Client: How does a binder grip a patch of methionines, prolines and branched hydrophobic residues with charges around its rim? My target is a Ramlibacter FAD/FMN-containing dehydrogenase, and I start from a 75-residue minibinder.

Target: MTRFPRSALSGFLLASCVLLVGATGNVTQVQPGALLPDMVLKDQHDQRLTVGRDTRIIFVAAEMATSRMMTKALEALPPAALKERQAVYIADISSMPEPISTIVAMPKMRRLPYPVAVARHSGEVAHLPRKPGAVTVVRTEGGTVRAVDFANSPEALATYLK

Starting binder: DDALEDLREAIRAFREYFRKYRKKGGGEESRKRMKREFERFERYFEKASKYFDSDAGSEEFRREFEELKREVYEQ

Co-folded model of the target and the binder:
């Protein structure tokens, strides 16, 4: 009695279109295995912040929505959580209109109890991959990129800081 | 909702910047800077609006944005 195809668990409509999303990545962006150049940035209080060989995790937020994801993930953690995990949070405001960065973004960042590295010019962080709507997460070891991920929720971001 | 509040703050920030520009008066360089910053704001607004799933509030802010655009380009 082989005629129960309707009881098959394939009752899910398998007409799901497999869309091969073509990556639009630039060849100048870092990939796993690449050497990550040292970066020297200023935080929101104009203090020097270096991303170097002892950094293990880099978070890049380039949008208001992704910055909000970062602050929500970090809100549940002690202020020292980034430092304790050898993590750097970079806010890329290079595409933000100057009135908005000055009046809205910078004051919000200055109220945070942890350092936020501020990239004001696109050349400072152009080698770090981006995906719209997501925070870029770069894991590094000894200056070598081990992984590049994209997180799109505070919960996903928090897993990197456990 | 939080995304709508971010846009509200951004529009207010640009209106404040534009008000200071008009009050101060300025030559060609100041006018060019105002238009350049507004063009960057147009791109920023367009990107931000793509992440709204439901946008009754965003439609209100599109009207407000277009009004600001008209004011800026009439200078």
């Amino acid at each position: 009695m082989t005629r129960f195809p309707r009881s098959a668990l394939s009752g899910f409509l398998l007409a799901s279109c497999v869309l091969l999303v073509g990556a639009t990545g630039n060849v100048t962006q870092v990939q796993p295995g690449a050497l990550l150049p040292d970066m020297v940035l200023k935080d929101q209080h104009d203090q020097r912040l270096t991303v170097g060989r002892d950094t293990r995790i880099i978070f890049v937020a380039a949008e208001m929505a992704t910055s909000r994801m970062m602050t929500k993930a970090l809100e549940a953690l002690p202020p020292a959580a980034l430092k304790e995990r050898q993590a750097v949070y970079i806010a890329d405001i290079s595409s933000m209109p100057e009135p908005i960065s000055t009046i809205v973004a910078m004051p919000k960042m200055r109220r945070l109890p942890y350092p936020v590295a501020v990239a004001r010019h696109s050349g400072e962080v152009a080698h770090l991959p981006r995906k719209p709507g997501a925070v870029t997460v770069v894991r590094t070891e000894g200056g070598t990129v081990r992984a590049v991920d994209f997180a799109n929720s505070p919960e996903a971001l928090a897993t990197y800081l456990k | 909702d939080d995304a709508l509040e971010d846009l509200r703050e951004a529009i207010r920030a640009f209106r404040e910047y534009f008000r200071k520009y008009r009050k101060k008066g300025g030559g060609e360089e100041s006018r060019k800077r105002m238009k350049r910053e507004f063009e960057r704001f147009e791109r920023y607004f367009e990107k931000a609006s793509k992440y709204f799933d439901s946008d009754a509030g965003s439609e209100e802010f599109r009207r407000e944005f277009e009004e600001l655009k008209r004011e800026v380009y009439e200078q």

Consultant: It has to cover the greasy surface while accommodating those charges, here using helices 1 and 2. All structures and binding effects are computed, not measured, and may be mistaken. Each variant is compared with its parent, the best design so far.

Client: Suppose I say that D2F and A10Y in helix 1, with F41S in helix 2, impair recognition. True?

Consultant: True, the prediction is severe impairment. In the parent, binder Asp2 lies against target Arg68, Ala10 against Ile100, and Phe41 against Pro97 and Ile100. The variant has no reliable pose, and no single mutation can be blamed.

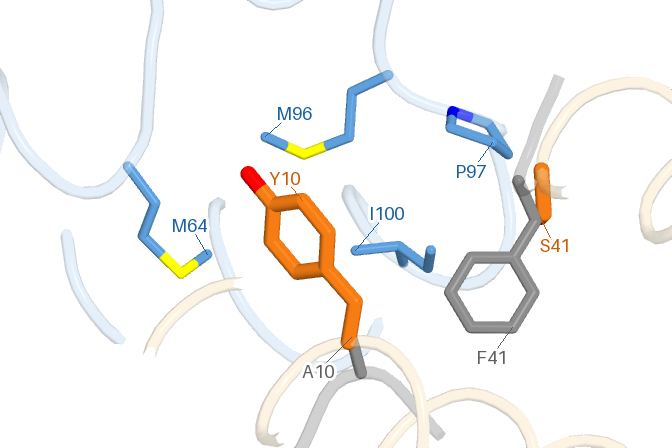
A10Y and F41S near target Met64, Met96, Pro97 and Ile100, with old side chains gray, new ones orange and target residues blue. Dashes in these pictures mark polar contacts in a single prediction; the description keeps to bonds found in a majority of the models.

Client: Summarise the consequence of D6V, in helix 1.

Consultant: Greatly reduced predicted binding. Binder Asp6 rests on target Met64 and forms salt bridges with Arg68 and Lys108. Valine cannot pair with those charges, which may be why no convincing complex emerges.

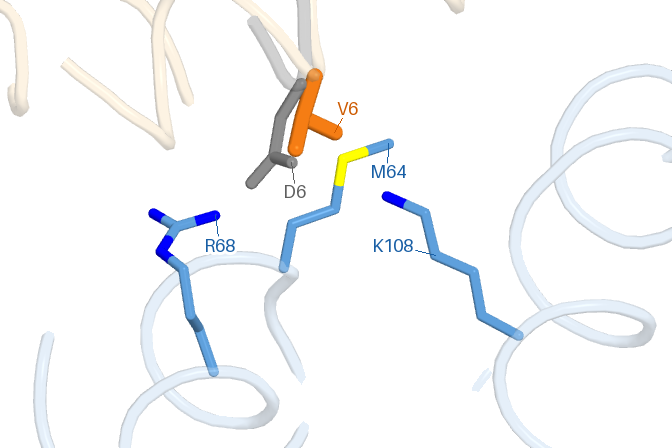
D6V overlaid on the parent's pose, with target Met64, Arg68 and Lys108.

Client: Is R40K, in helix 2, an improvement?

Consultant: No, it is predicted to be on par, so the parent stays. Lysine keeps the contact with target Pro97 but loses arginine's hydrogen bonds to the backbone of Ser94 and Met96, suggesting these are dispensable.

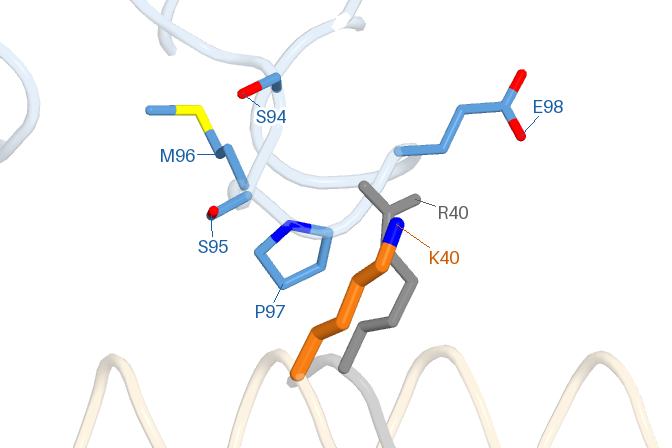
R40K beside target Ser94 through Glu98.

Client: Does A10I make the association less stable?

Consultant: Yes, far less stable in the model. Binder Ala10 touches target Ile100, whereas the isoleucine variant finds no dependable pose. Branching right beside the backbone may fit poorly here.

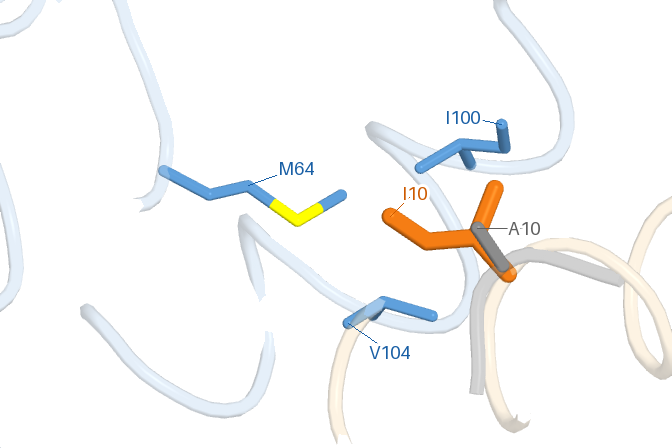
A10I overlaid on the parent's pose, with target Met64, Ile100 and Val104.

Client: Would it be true that Y51K, in a loop, impairs recognition?

Consultant: Not true; predicted recognition improves, and this becomes the parent. Binder Tyr51 only grazes target Glu63, Pro132 and Gly133, and lysine has no lasting partner. Binder Phe41 also loses target Pro97, so the contacts don't explain the gain.

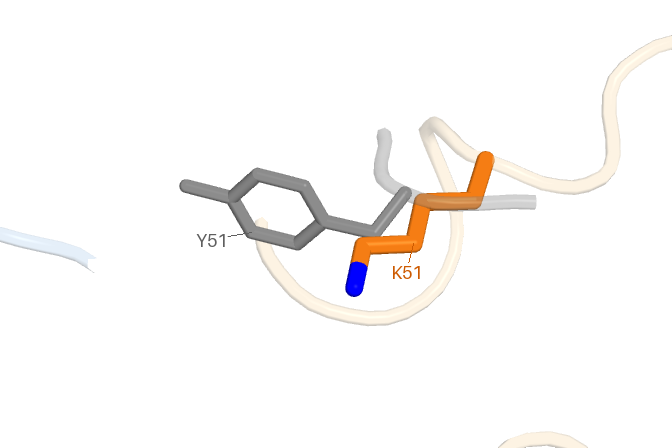
Y51K with the old binder overlaid on the new pose, and no target residue near enough to draw.

Client: What is the consequence of F14Y, in helix 1?

Consultant: Sharply reduced predicted binding. Binder Phe14 sits against target Pro99, but with tyrosine the pose becomes uncertain. The added hydroxyl may be hard to accommodate in nonpolar surroundings.

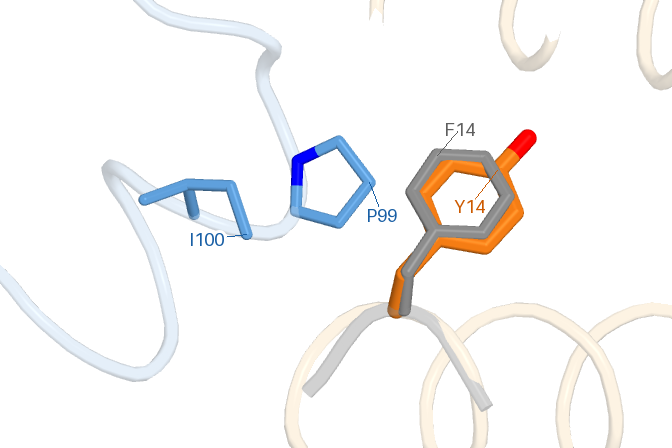
F14Y beside target Pro99 and Ile100.

Client: Do A13G and Y17W, both in helix 1, improve on the parent?

Consultant: No, they are a predicted step backward. Binder Ala13 rests on target Ile103, while glycine merely brushes it and Pro99. Tryptophan keeps tyrosine's contact with Pro99, and binder Phe41 regains Pro97. Losing the methyl may loosen packing, though the mutations aren't separated.

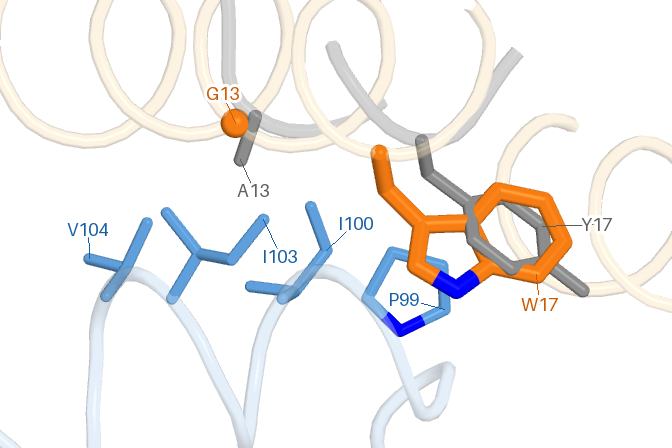
A13G and Y17W with target Pro99, Ile100, Ile103 and Val104.

Client: Does combining A10L, A13G and Y17W destabilise the association?

Consultant: No, it is predicted to be far more stable, and all three carry forward. Binder Leu10 reaches target Met64 as well as Ile100, Trp17 spans Pro99 and Ile103, and Gly13 makes only glancing contact. Binder Tyr44 gains Met96, while Glu37 and Arg40 lose hydrogen bonds to the backbone of Glu98 and Ser94, respectively.

Only A10L distinguishes this from the previous variant, so leucine makes the difference in this background. It branches farther out than isoleucine and may fit better, though isoleucine is untested alongside Gly13 and Trp17.

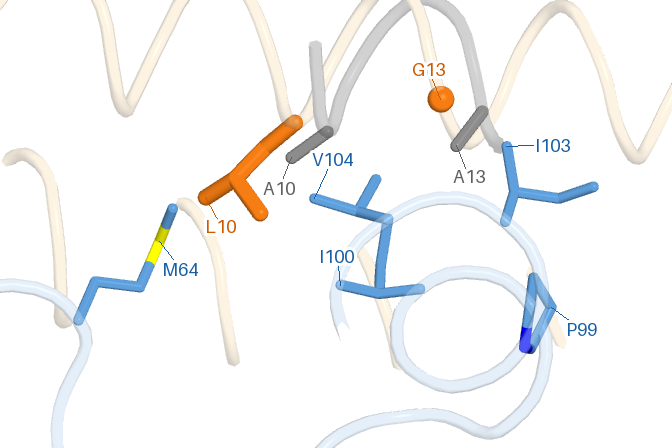
A13G and A10L with target Met64, Pro99, Ile100, Ile103 and Val104.

Client: True or false: D2G with E9H, in helix 1, impairs recognition?

Consultant: True, and heavily so in the prediction. Binder Asp2 pairs with target Arg68, while Glu9 pairs with Lys108 and lies on Val104. Glycine and histidine only skim Arg68 and Val104. The lost salt bridges are a plausible cause.

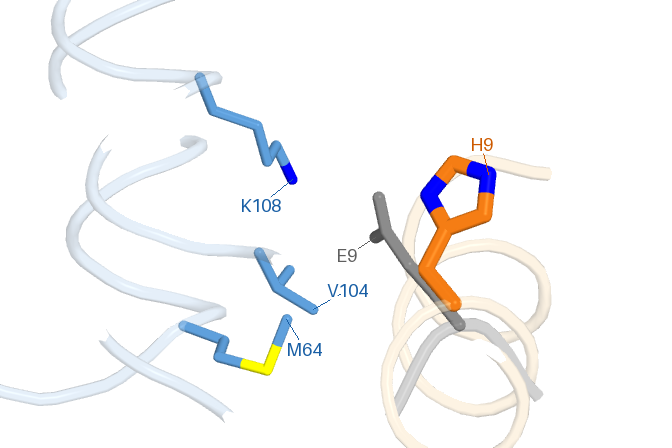
E9H near target Met64, Val104 and Lys108.

Client: Sum up D2E with E16I, also in helix 1.

Consultant: Enhanced predicted binding, giving a new parent. The longer binder Glu2 keeps the salt bridge to target Arg68 and adds one to Lys72. Ile16 touches target Ile103 as glutamate does, but offers it a nonpolar partner. Either or both could contribute.

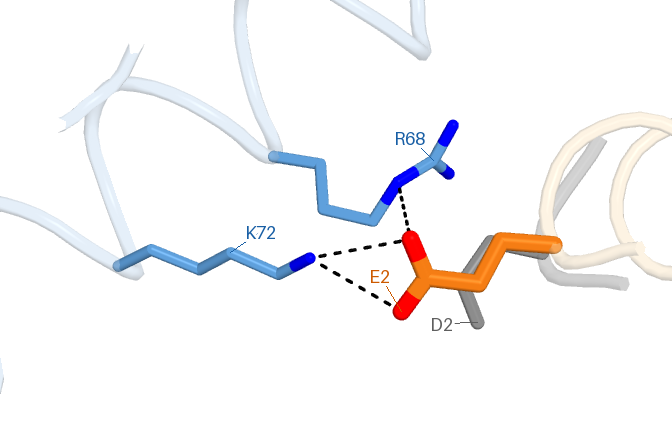
D2E with target Arg68 and Lys72.

Client: Is Y44F in helix 2, with D55P in a loop, an improvement?

Consultant: No, the model makes it a step backward. Binder Phe44 keeps target Met96 and Pro97 but loses tyrosine's contact with Ser95. Position 55 has no steady target contact either way. Binder Glu37 gains a hydrogen bond to Glu98's backbone and Lys51 a salt bridge to Glu63, so the contacts give no clear explanation.

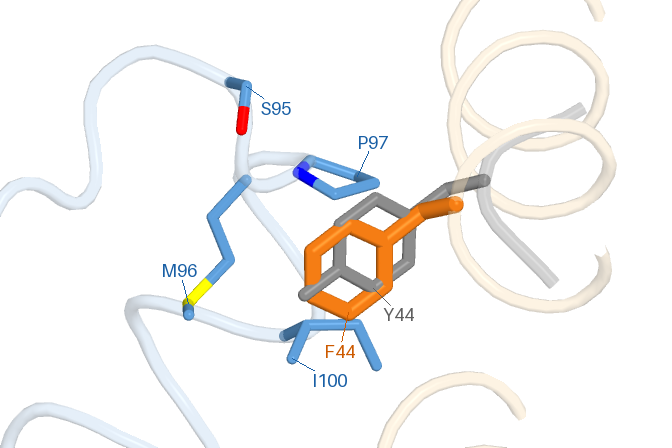
Y44F with target Ser95, Met96, Pro97 and Ile100.

Client: Do E2D, A3V and F41N make the association less stable?

Consultant: Yes, much less stable by prediction, with no trustworthy pose. In the parent, binder Glu2 pairs with target Arg68 and Lys72, neighbouring Ala3 grazes Arg68, and Phe41 covers Ile100. Trading that ring for a polar amide is a suspect, but is not isolated.

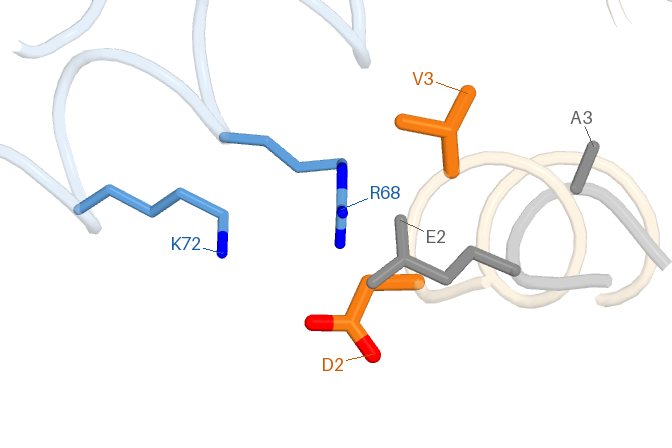
E2D and A3V near target Arg68 and Lys72.

Client: Say I claim R40K with A48N, in helix 2, impairs recognition. True?

Consultant: True, predicted recognition suffers. Lysine retains arginine's contact with target Pro97, while binder Asn48 brushes Met64 where alanine has no steady partner. R40K alone is neutral in an earlier parent, which points tentatively to A48N.

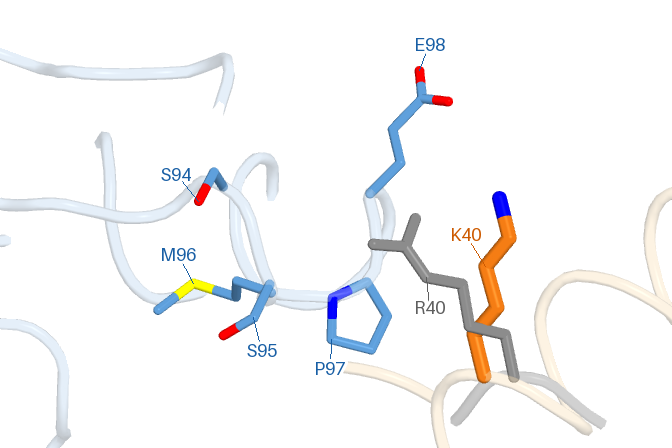
R40K alongside target Ser94 through Glu98.

Client: What is the net effect of M34I, E37Q and Y44F, all in helix 2?

Consultant: Essentially unaltered predicted binding, so the parent stays. Position 34 makes no steady target contact before or after. Binder Gln37 stays on target Pro99 and removes a like-charge pairing with Glu98, while Phe44 again loses Ser95. The effects may be small or may cancel.

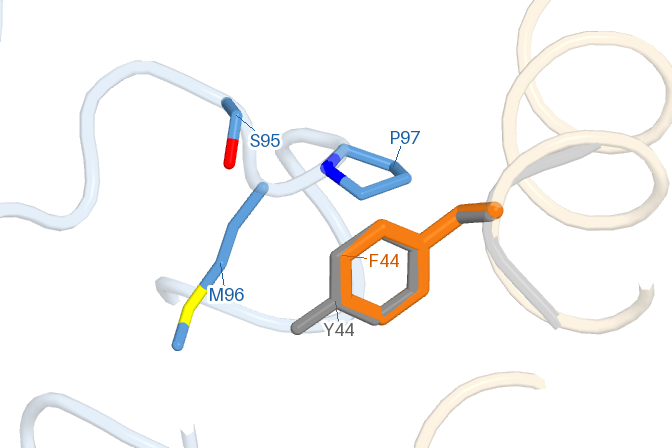
Y44F beside target Ser95, Met96 and Pro97.

Client: Is L4E, in helix 1, better than the parent?

Consultant: No, it is a predicted setback. Neither side chain holds a target contact, and binder Glu37 gains a hydrogen bond to target Glu98's backbone, so the interface doesn't explain it. Leucine might support the binder's own fold.

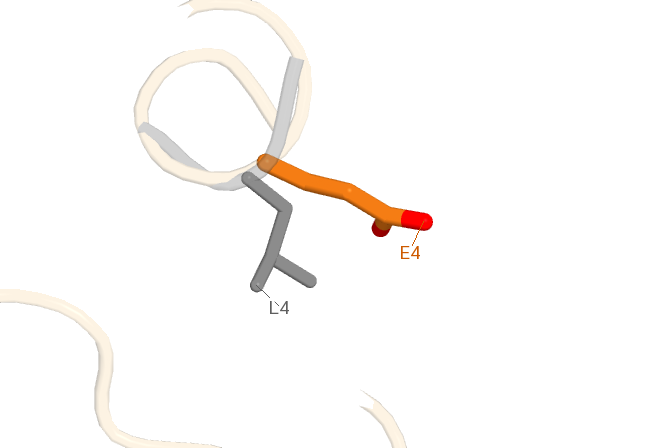
L4E, with no target residue near enough to draw.

Client: Do E9S, I16L and F41V destabilise the association?

Consultant: Yes, drastically in the model, leaving no credible pose. In the parent, binder Glu9 engages target Val104 and Lys108, Ile16 meets Ile103, and Phe41 meets Ile100. Losing the charge or the ring could matter, but their shares are unknown.

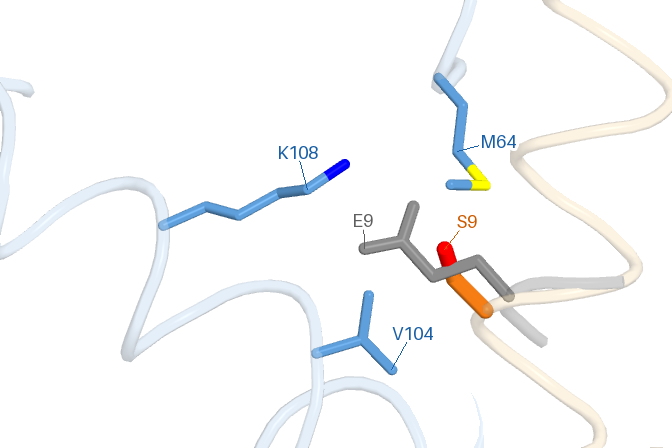
E9S overlaid on the parent's pose, with target Met64, Val104 and Lys108.

Client: Which design comes out best?

Consultant: The one carrying D2E, A10L, A13G, E16I, Y17W and Y51K. Its modelled interface is confident, and its predicted binding is far better than the start's.

Final binder: DEALEDLRELIRGFRIWFRKYRKKGGGEESRKRMKREFERFERYFEKASKKFDSDAGSEEFRREFEELKREVYEQ

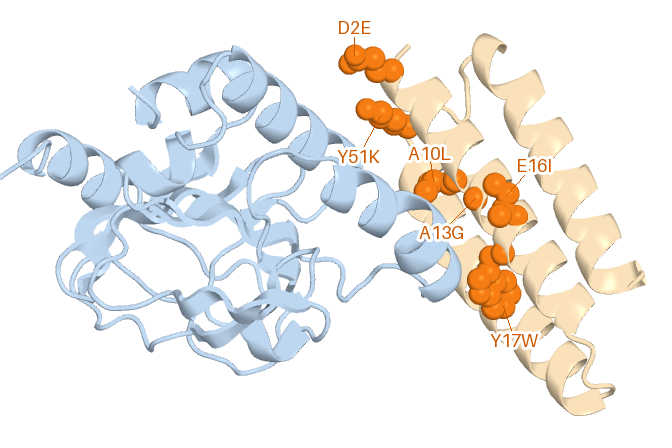
The final complex, with the target pale blue, the binder pale orange and side chains that differ from the start as orange spheres.

Client: So what does this target want?

Consultant: The predictions favor a hydrophobic centre with acids along its basic edge. In the centre, binder Leu10 covers target Met64 and Ile100, in company with Gly13. Phe14 and Trp17 meet Pro99, Trp17 and Ile16 meet Ile103, Phe41 meets Ile100, and Tyr44 lies along Ser95 to Pro97. At the edge, binder Glu2, Asp6 and Glu9 pair with target Arg68, Lys72 and Lys108. Opposite them, binder Arg33 pairs with target Glu98, and position 40 appears to accept arginine or lysine.

The predictions argue against valine at 6, isoleucine at 10, tyrosine at 14 and glutamate at 4. They also discourage removing the acids at 2 and 9 or the ring at 41, though that evidence comes only from combined mutations.